Engineer: The target is a subtilisin inhibitor domain-containing protein from Streptosporangiales, possibly just one domain of it: MMRTIGTIALCAAFLACSSSAAQAARPPKGKFKIVIAVKNGPTRGATLHCSPDSGTHPHPRAACDVVRKVGGDLTRIHVPADSGCGLEVKPYAVMITGTWRGKKVQWSKGYRNFCAMQAAAGKLLS

The starting design is an 81-residue minibinder: NNESEDEIFIVEMLRFLIKAMLKEIKDYIKENGGSDEFQKAYKKLKKAFDKLVDDGDKSLKKYKKLYKKAMKLFNKLVDSD

The predicted pose of the binder on its target:
């Protein structure tokens, strides 16, 4: 005569497959022309589209991530105080124009050298 | 002294930006065409820029004005894409 002992009531673990994130608003769309000029060096132009991330930009996804991080407000892009960039003067002049969420964006900046430009803007200005 | 050096740097930066925008506009016209008005505006802007450069003009005010005109024309490239 065998006793069956099997009352482990496992409360169902609620796997929170939260589907509420699926209702997020459309990702912000961006459409940009980017120009990077350096003294005595090449000048580059690129197109950048965001959501979907594309264009002639060499790193569209990474570039759009920079724009999304600042909410399309490129004036929030700054060289960090602790960037460790030297004082070498090899100036970069950069300009971005286009639209973000249907609104005009016009931004330009000068950087003392490549290190300062990369520390501030990363892949956006690559 | 520092103000003078900063102004010279800003003028040099504006000159590089205007040159780069003019190149992008020229390349766009070559590949896609453009209205007669758009192409005329480009030629006028290019001529005004070349004159400032050839004259060795370093006026910040003049380069800022030309930069604004170049930006207006260049923005039409983005809107058309």

What is the site like?

Analyst: It is mostly a surface of strands, where the target's nonpolar Val35, Ala37, Ala93 and Met95 lie among threonines and lysines, with Lys39 and Pro91 in loops. All structures and binding effects here are computed, not measured. The starting design has no reliably predicted pose.

Engineer: The first step changes the binder's Met13 to Ile in helix 1 and Asp79 to Trp in a loop. What happens?

Analyst: Predicted affinity is about the same. The binder still has no dependable placement, so the start remains the working design.

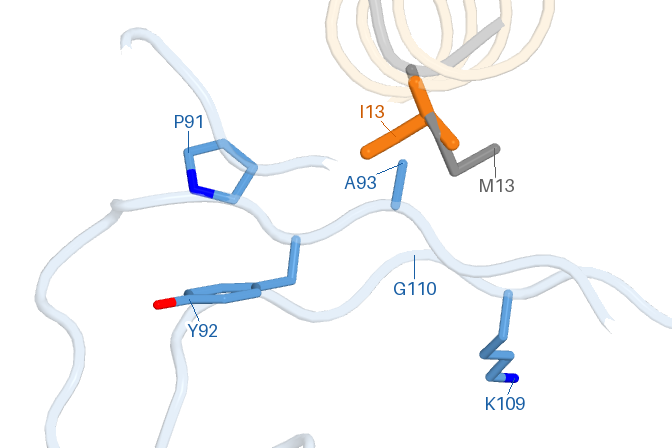
Met13 to Ile near target Pro91, Ala93 and Gly110, with the old side chain gray, the new one orange and target residues blue. Only one of the repeated predictions is pictured each time, with dashes for its possible hydrogen bonds; the discussion ignores those that don't recur across predictions.

Engineer: And Asp79 to Trp alone?

Analyst: It scores about level with the working design. Trading the loop's acid for a large aromatic leaves the pose unresolved, and the replacement is dropped.

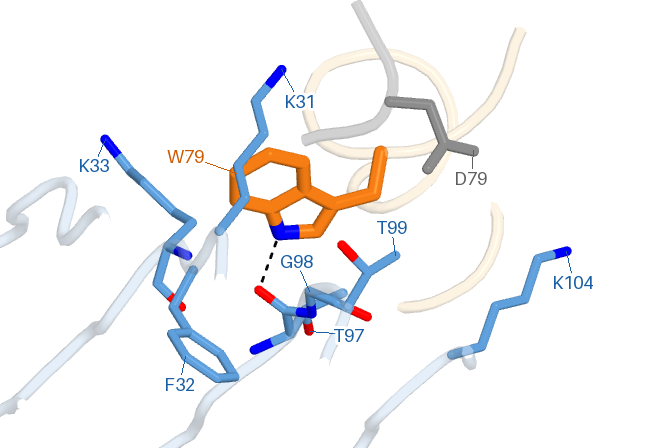
Asp79 to Trp near target Lys31, Lys33 and Thr97.

Engineer: What about Leu17 to Val in helix 1?

Analyst: Predicted affinity decreases. Valine is shorter and less suited to helices than leucine, which may matter, but there are no trustworthy contacts to explain the loss.

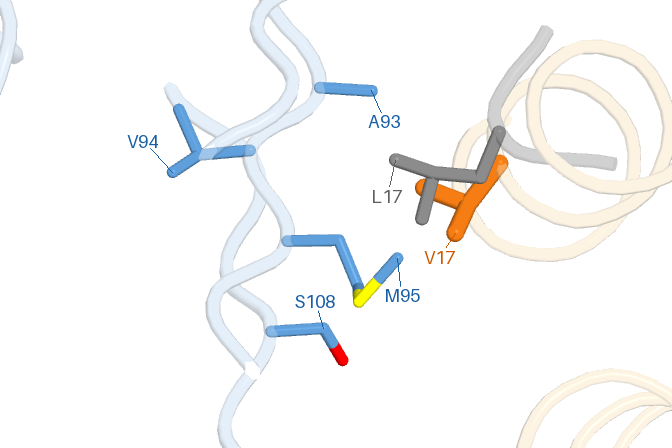
Leu17 to Val near target Ala93, Val94 and Met95.

Engineer: Next come Met21 to Leu in helix 1 and Tyr67 to Phe in helix 3.

Analyst: The pair scores below the working design. One swaps a flexible chain for a branched one and the other removes a hydroxyl, but their effects cannot be separated, and the pose stays uncertain.

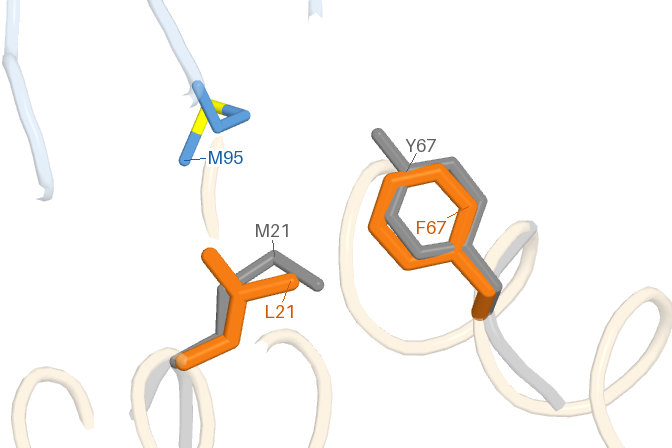
Tyr67 to Phe and Met21 to Leu near target Met95, with the old binder laid onto the new pose.

Engineer: How about Met13 to Leu, Ala20 to Leu, Tyr67 to His and Asn75 to Leu?

Analyst: This is expected to be a weaker binder. These changes across helices 1 and 3 yield no convincing placement to interpret, so the starting sequence stays.

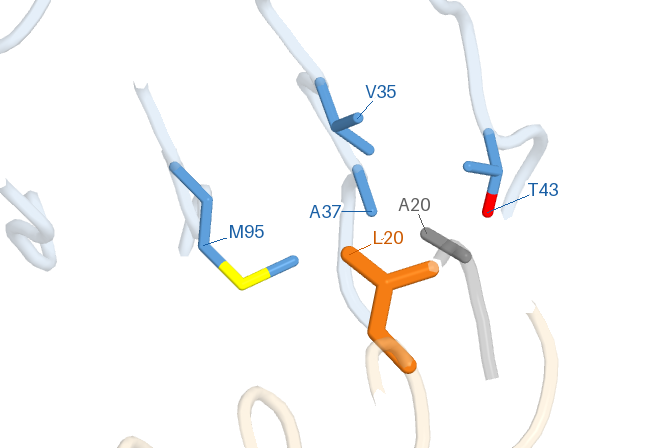
Ala20 to Leu near target Val35, Ala37 and Thr43.

Engineer: What does Phe16 to Met do in helix 1?

Analyst: Predicted affinity increases greatly. A credible pose appears, with Met16 lying against the target's Ala37, Val38, Lys39, Tyr92 and Ala93. A slender, flexible side chain probably fits across these strands where a rigid ring cannot. This becomes the working design.

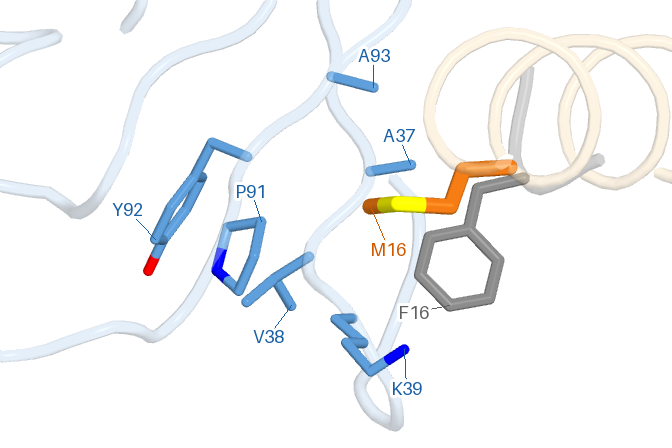
Phe16 to Met among target Ala37, Val38, Lys39, Tyr92 and Ala93.

Engineer: Then Phe9 to Trp and Glu24 to Leu, on the same helix?

Analyst: Together they score above the working design, and both are carried forward. Phe9 touched target Gly110, while the larger Trp9 also reaches target Pro91 and Tyr111. Position 24 trades a hydrogen bond to the target's Gly45 backbone for packing against target Val35, Thr43 and Gly45. The added nonpolar contact seems to outweigh losses at the binder's tail, where Val78 leaves target Lys33 and Asp81 leaves target Lys31 and His49. Neither replacement can be credited alone.

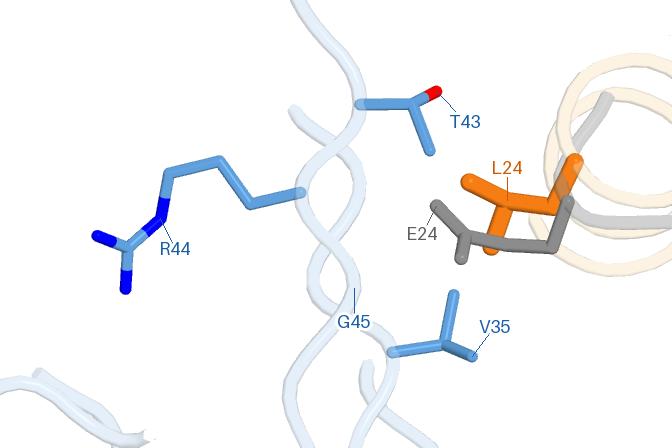
Glu24 to Leu beside target Val35, Thr43 and Gly45.

Engineer: What about Met16 to Val with Tyr67 to Phe?

Analyst: Predicted affinity is much lower. Val16 keeps target Ala37, Lys39 and Ala93 but loses Val38, Pro91 and Tyr92. The binder's Tyr67 grazed target Met95, Gln106 and Ser108, whereas Phe67 rests against Met95 only. Valine's short reach is a plausible cause, though it is not isolated.

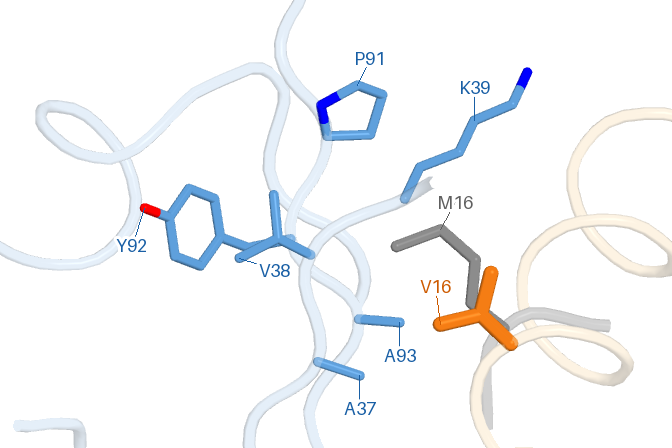
Met16 to Val near target Val38, Lys39, Pro91 and Tyr92.

Engineer: And Leu17 to Ile, Tyr67 to Arg, Met71 to Arg and Phe74 to Met?

Analyst: That scores far below the working design. Ile17 retains target Ala93 but loses Val94 and Met95. On helix 3, Arg67 only brushes target Ser108, Arg71 hydrogen-bonds to target Gln106 but leaves Met95 and Thr97, and Met74 lacks the ring's contacts with target Lys33 and Val35. The binder's Trp9 and Met13 also lose some contact. Thinner nonpolar cover around target Met95 may be responsible.

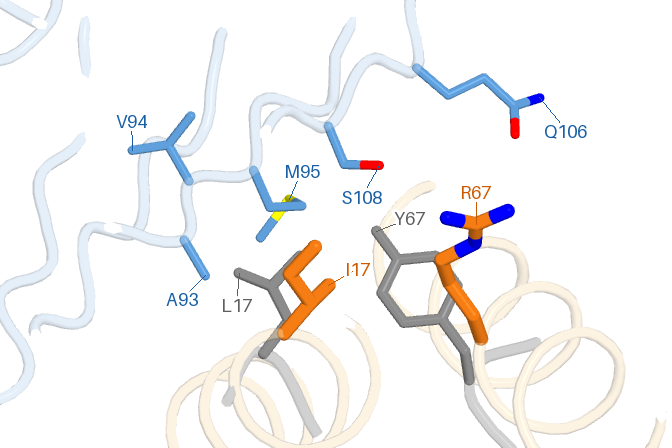
Leu17 to Ile and Tyr67 to Arg near target Ala93, Met95 and Ser108.

Engineer: The next step combines Glu7 to Gln, Met13 to Ile, Met71 to Leu and Asn75 to Lys.

Analyst: It is expected to be a stronger binder, and all four enter the working design. Ile13 keeps target Gly110 and exchanges Lys109 for Ala93. Leu71 holds target Met95 and Gln106 but releases Thr97. Position 7 has no lasting contact either way. Lys75 gives up a hydrogen bond to target Thr97 and sits near the like-charged target Lys104, while the binder's Met16 loses target Ala37. These contacts do not readily explain the gain.

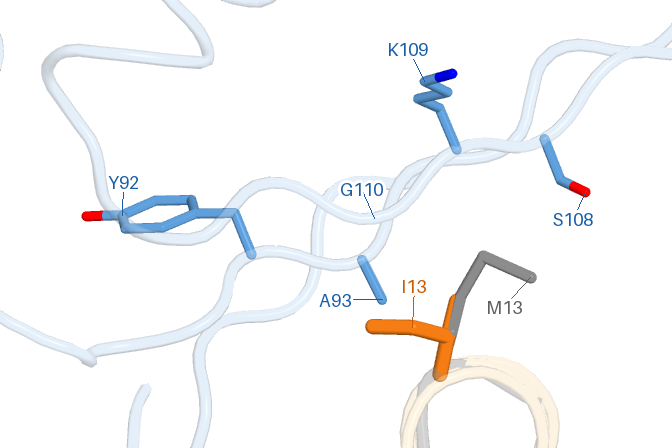
Met13 to Ile near target Ala93, Lys109 and Gly110.

Engineer: How do Met21 to Ala, Phe74 to Tyr, Lys75 to Phe and Leu77 to Phe fare?

Analyst: Predicted affinity decreases sharply, and the pose becomes unreliable. In the working design, Met21 meets target Met95, Phe74 covers target Lys33, Val35 and Met95, and the loop backbone at Leu77 hydrogen-bonds to target Lys33. Trimming one nonpolar side chain and adding a hydroxyl to another may cost more than removing the binder's Lys75 charge could repay.

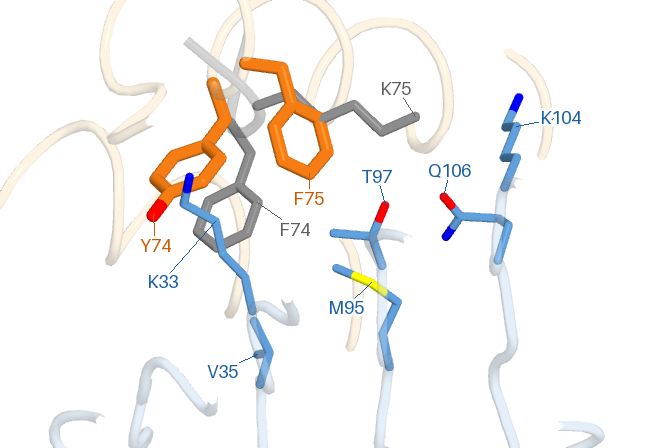
Phe74 to Tyr and Lys75 to Phe near target Lys33, Met95 and Lys104, with the variant laid onto the earlier pose.

Engineer: What about Glu12 to Leu in helix 1?

Analyst: Predicted affinity is essentially unchanged, so Glu12 stays. Leucine loses the salt bridge to target Lys39 but still touches it and adds target Pro91, while the binder's Met16 regains target Ala37. Packing may offset the lost charge pair.

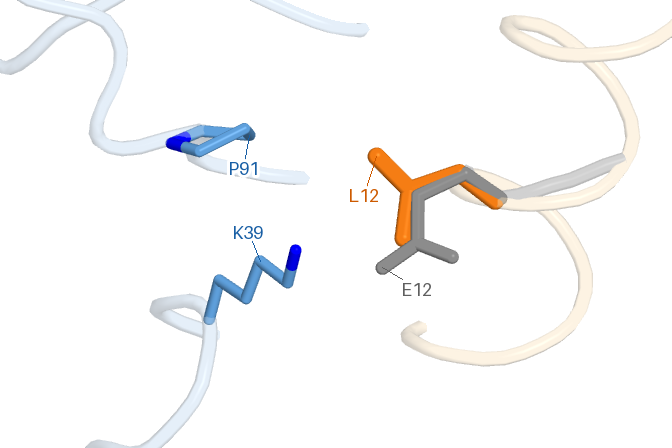
Glu12 to Leu beside target Lys39 and Pro91.

Engineer: And Trp9 to His, Ala20 to Asn, Leu24 to Gln and Asp79 to Trp?

Analyst: This is expected to be a far weaker binder, and it cannot be placed with confidence. Polar groups replace the binder's Trp9, Leu24 and Ala20, the last of which sat against target Thr43. Its Asp79, which touched target Thr47 and formed a salt bridge with target Lys33, is gone too. Any of these could contribute.

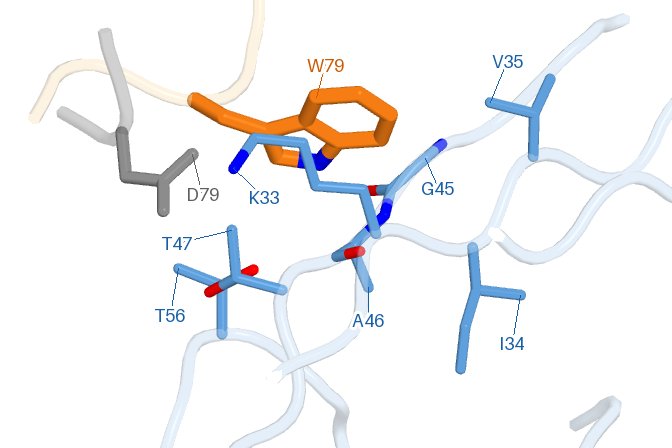
Asp79 to Trp near target Lys33, Val35 and Thr47.

Engineer: Next are Glu12 to Gln, Met16 to Tyr, Leu71 to Tyr and Asp81 to Lys.

Analyst: They score far below the working design, with no dependable pose. Gln12 lacks the charge that paired with target Lys39, while the binder's Asp81 only skimmed target Thr47. A ring at binder position 16 may fit poorly, as phenylalanine apparently did, but this step cannot single it out.

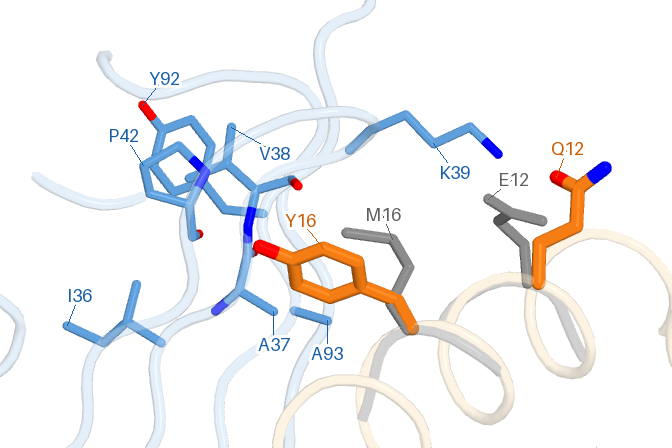
Met16 to Tyr and Glu12 to Gln near target Lys39, Tyr92 and Ala93, with the variant laid onto the earlier pose.

Engineer: What happens with Ile13 to Tyr and Tyr67 to Asn?

Analyst: Predicted affinity is far lower. Tyr13 adds packing and hydrogen bonds with target Ser108 and Lys109, but Asn67 makes no steady contact, Trp9 leaves target Tyr111, and Asp79 loses its salt bridge to target Lys33. The bulkier residue may shift the binder, so local gains could come at a wider cost.

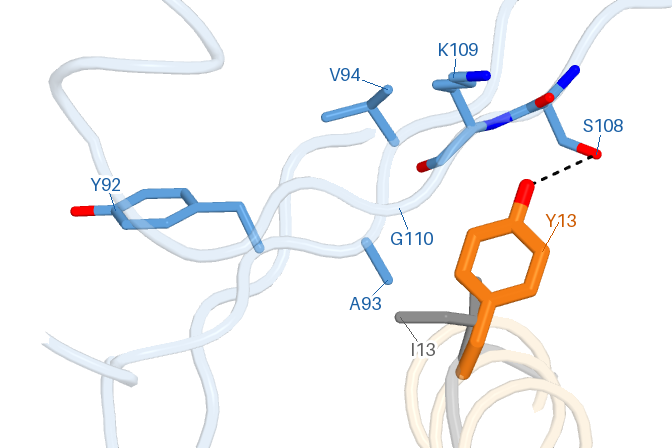
Ile13 to Tyr near target Ala93, Ser108, Lys109 and Gly110.

Engineer: And Asn2 to His?

Analyst: It scores about the same and is not kept. Neither residue engages the target steadily from the start of helix 1, although the binder's Met16 recovers target Ala37.

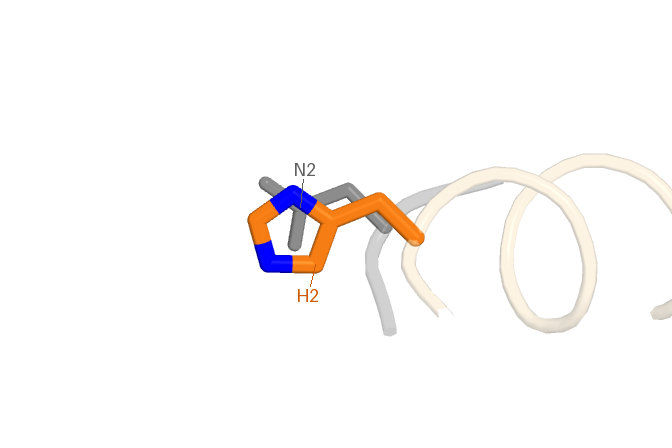
Asn2 to His, with no target residue close enough to draw.

Engineer: How about Trp9 to Tyr, Met16 to Thr, Ala20 to Leu and Lys23 to Trp?

Analyst: Predicted affinity decreases greatly, and the placement turns uncertain. The binder's broadly contacting Trp9 and Met16 both shrink, while its positions 20 and 23 gain bulk beside target Thr43. Lost packing and crowding are both plausible.

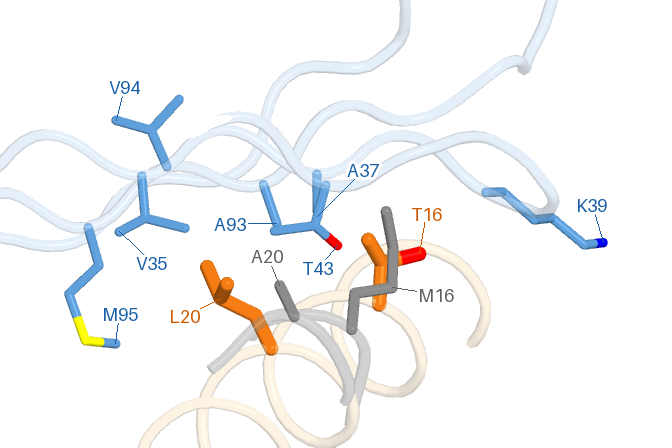
Met16 to Thr and Ala20 to Leu near target Ala37, Thr43 and Ala93.

Engineer: What about Trp9 to Tyr with Tyr67 to Met?

Analyst: The pair scores below the working design. Met67 settles against target Met95, but Tyr9 keeps none of tryptophan's contacts with target Pro91, Gly110 and Tyr111. That suggests the larger ring matters, without proving it.

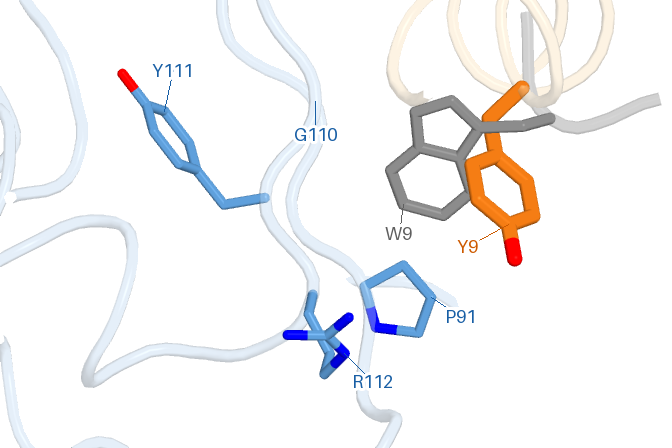
Trp9 to Tyr near target Pro91, Gly110 and Tyr111.

Engineer: And Leu71 to Tyr alone?

Analyst: It is expected to be a much weaker binder. Tyr71 keeps target Met95 and Gln106 and adds a hydrogen bond to Thr97, yet the binder's Asp79 loses its salt bridge to target Lys33. The ring may be too bulky to let helix 3 and the following loop sit well together.

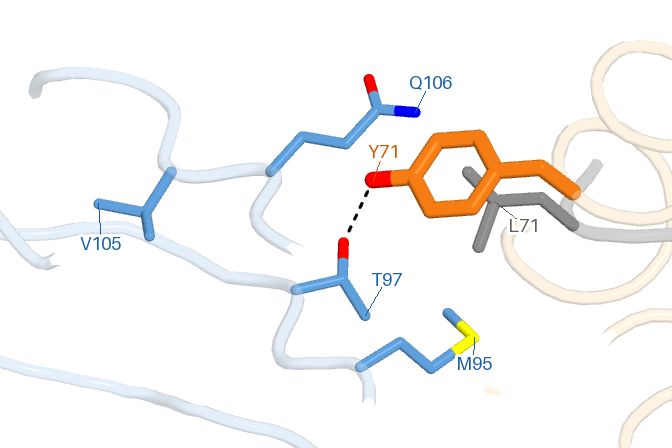
Leu71 to Tyr near target Met95, Thr97 and Gln106.

Engineer: Which design comes out best overall?

Analyst: The one carrying Glu7 to Gln, Phe9 to Trp, Met13 to Ile, Phe16 to Met, Glu24 to Leu, Met71 to Leu and Asn75 to Lys. Its predicted affinity is far higher than the start's, and its interface is confidently modelled. Its sequence is: NNESEDQIWIVEILRMLIKAMLKLIKDYIKENGGSDEFQKAYKKLKKAFDKLVDDGDKSLKKYKKLYKKALKLFKKLVDSD

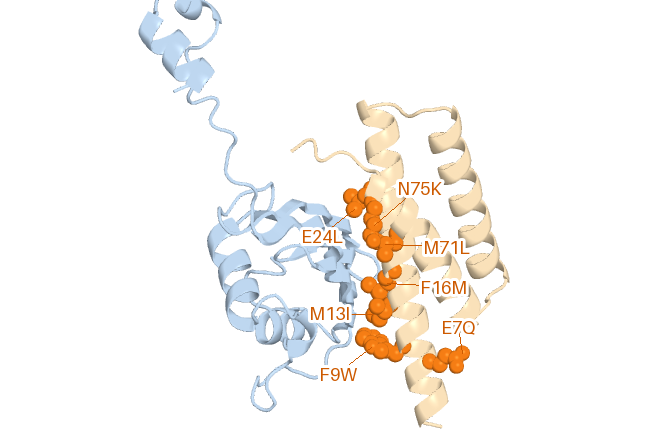
The final complex, with the target pale blue, the binder pale orange and side chains that differ from the start as orange spheres.

Engineer: So what does this target want from a binder?

Analyst: The predictions favor well-sized nonpolar side chains on helices 1 and 3. The clearest evidence is for flexible methionine at binder position 16, spanning target Val38 to Lys39 and Pro91 to Ala93, and for leucine over tyrosine at 71. The binder's Leu17, Met21, Leu71 and Phe74 surround target Met95. With less certainty, since they came in combinations, the predictions favor a large tryptophan at 9, isoleucine at 13, a small alanine at 20 and leucine at 24.

The binder's Asp79 pairs with target Lys33 and its Glu12 with target Lys39, though leucine serves about as well at 12. The predictions lean against rings or short side chains at 16, tyrosine at 13 or 71, and polar replacements on the nonpolar face, even when a change adds a hydrogen bond.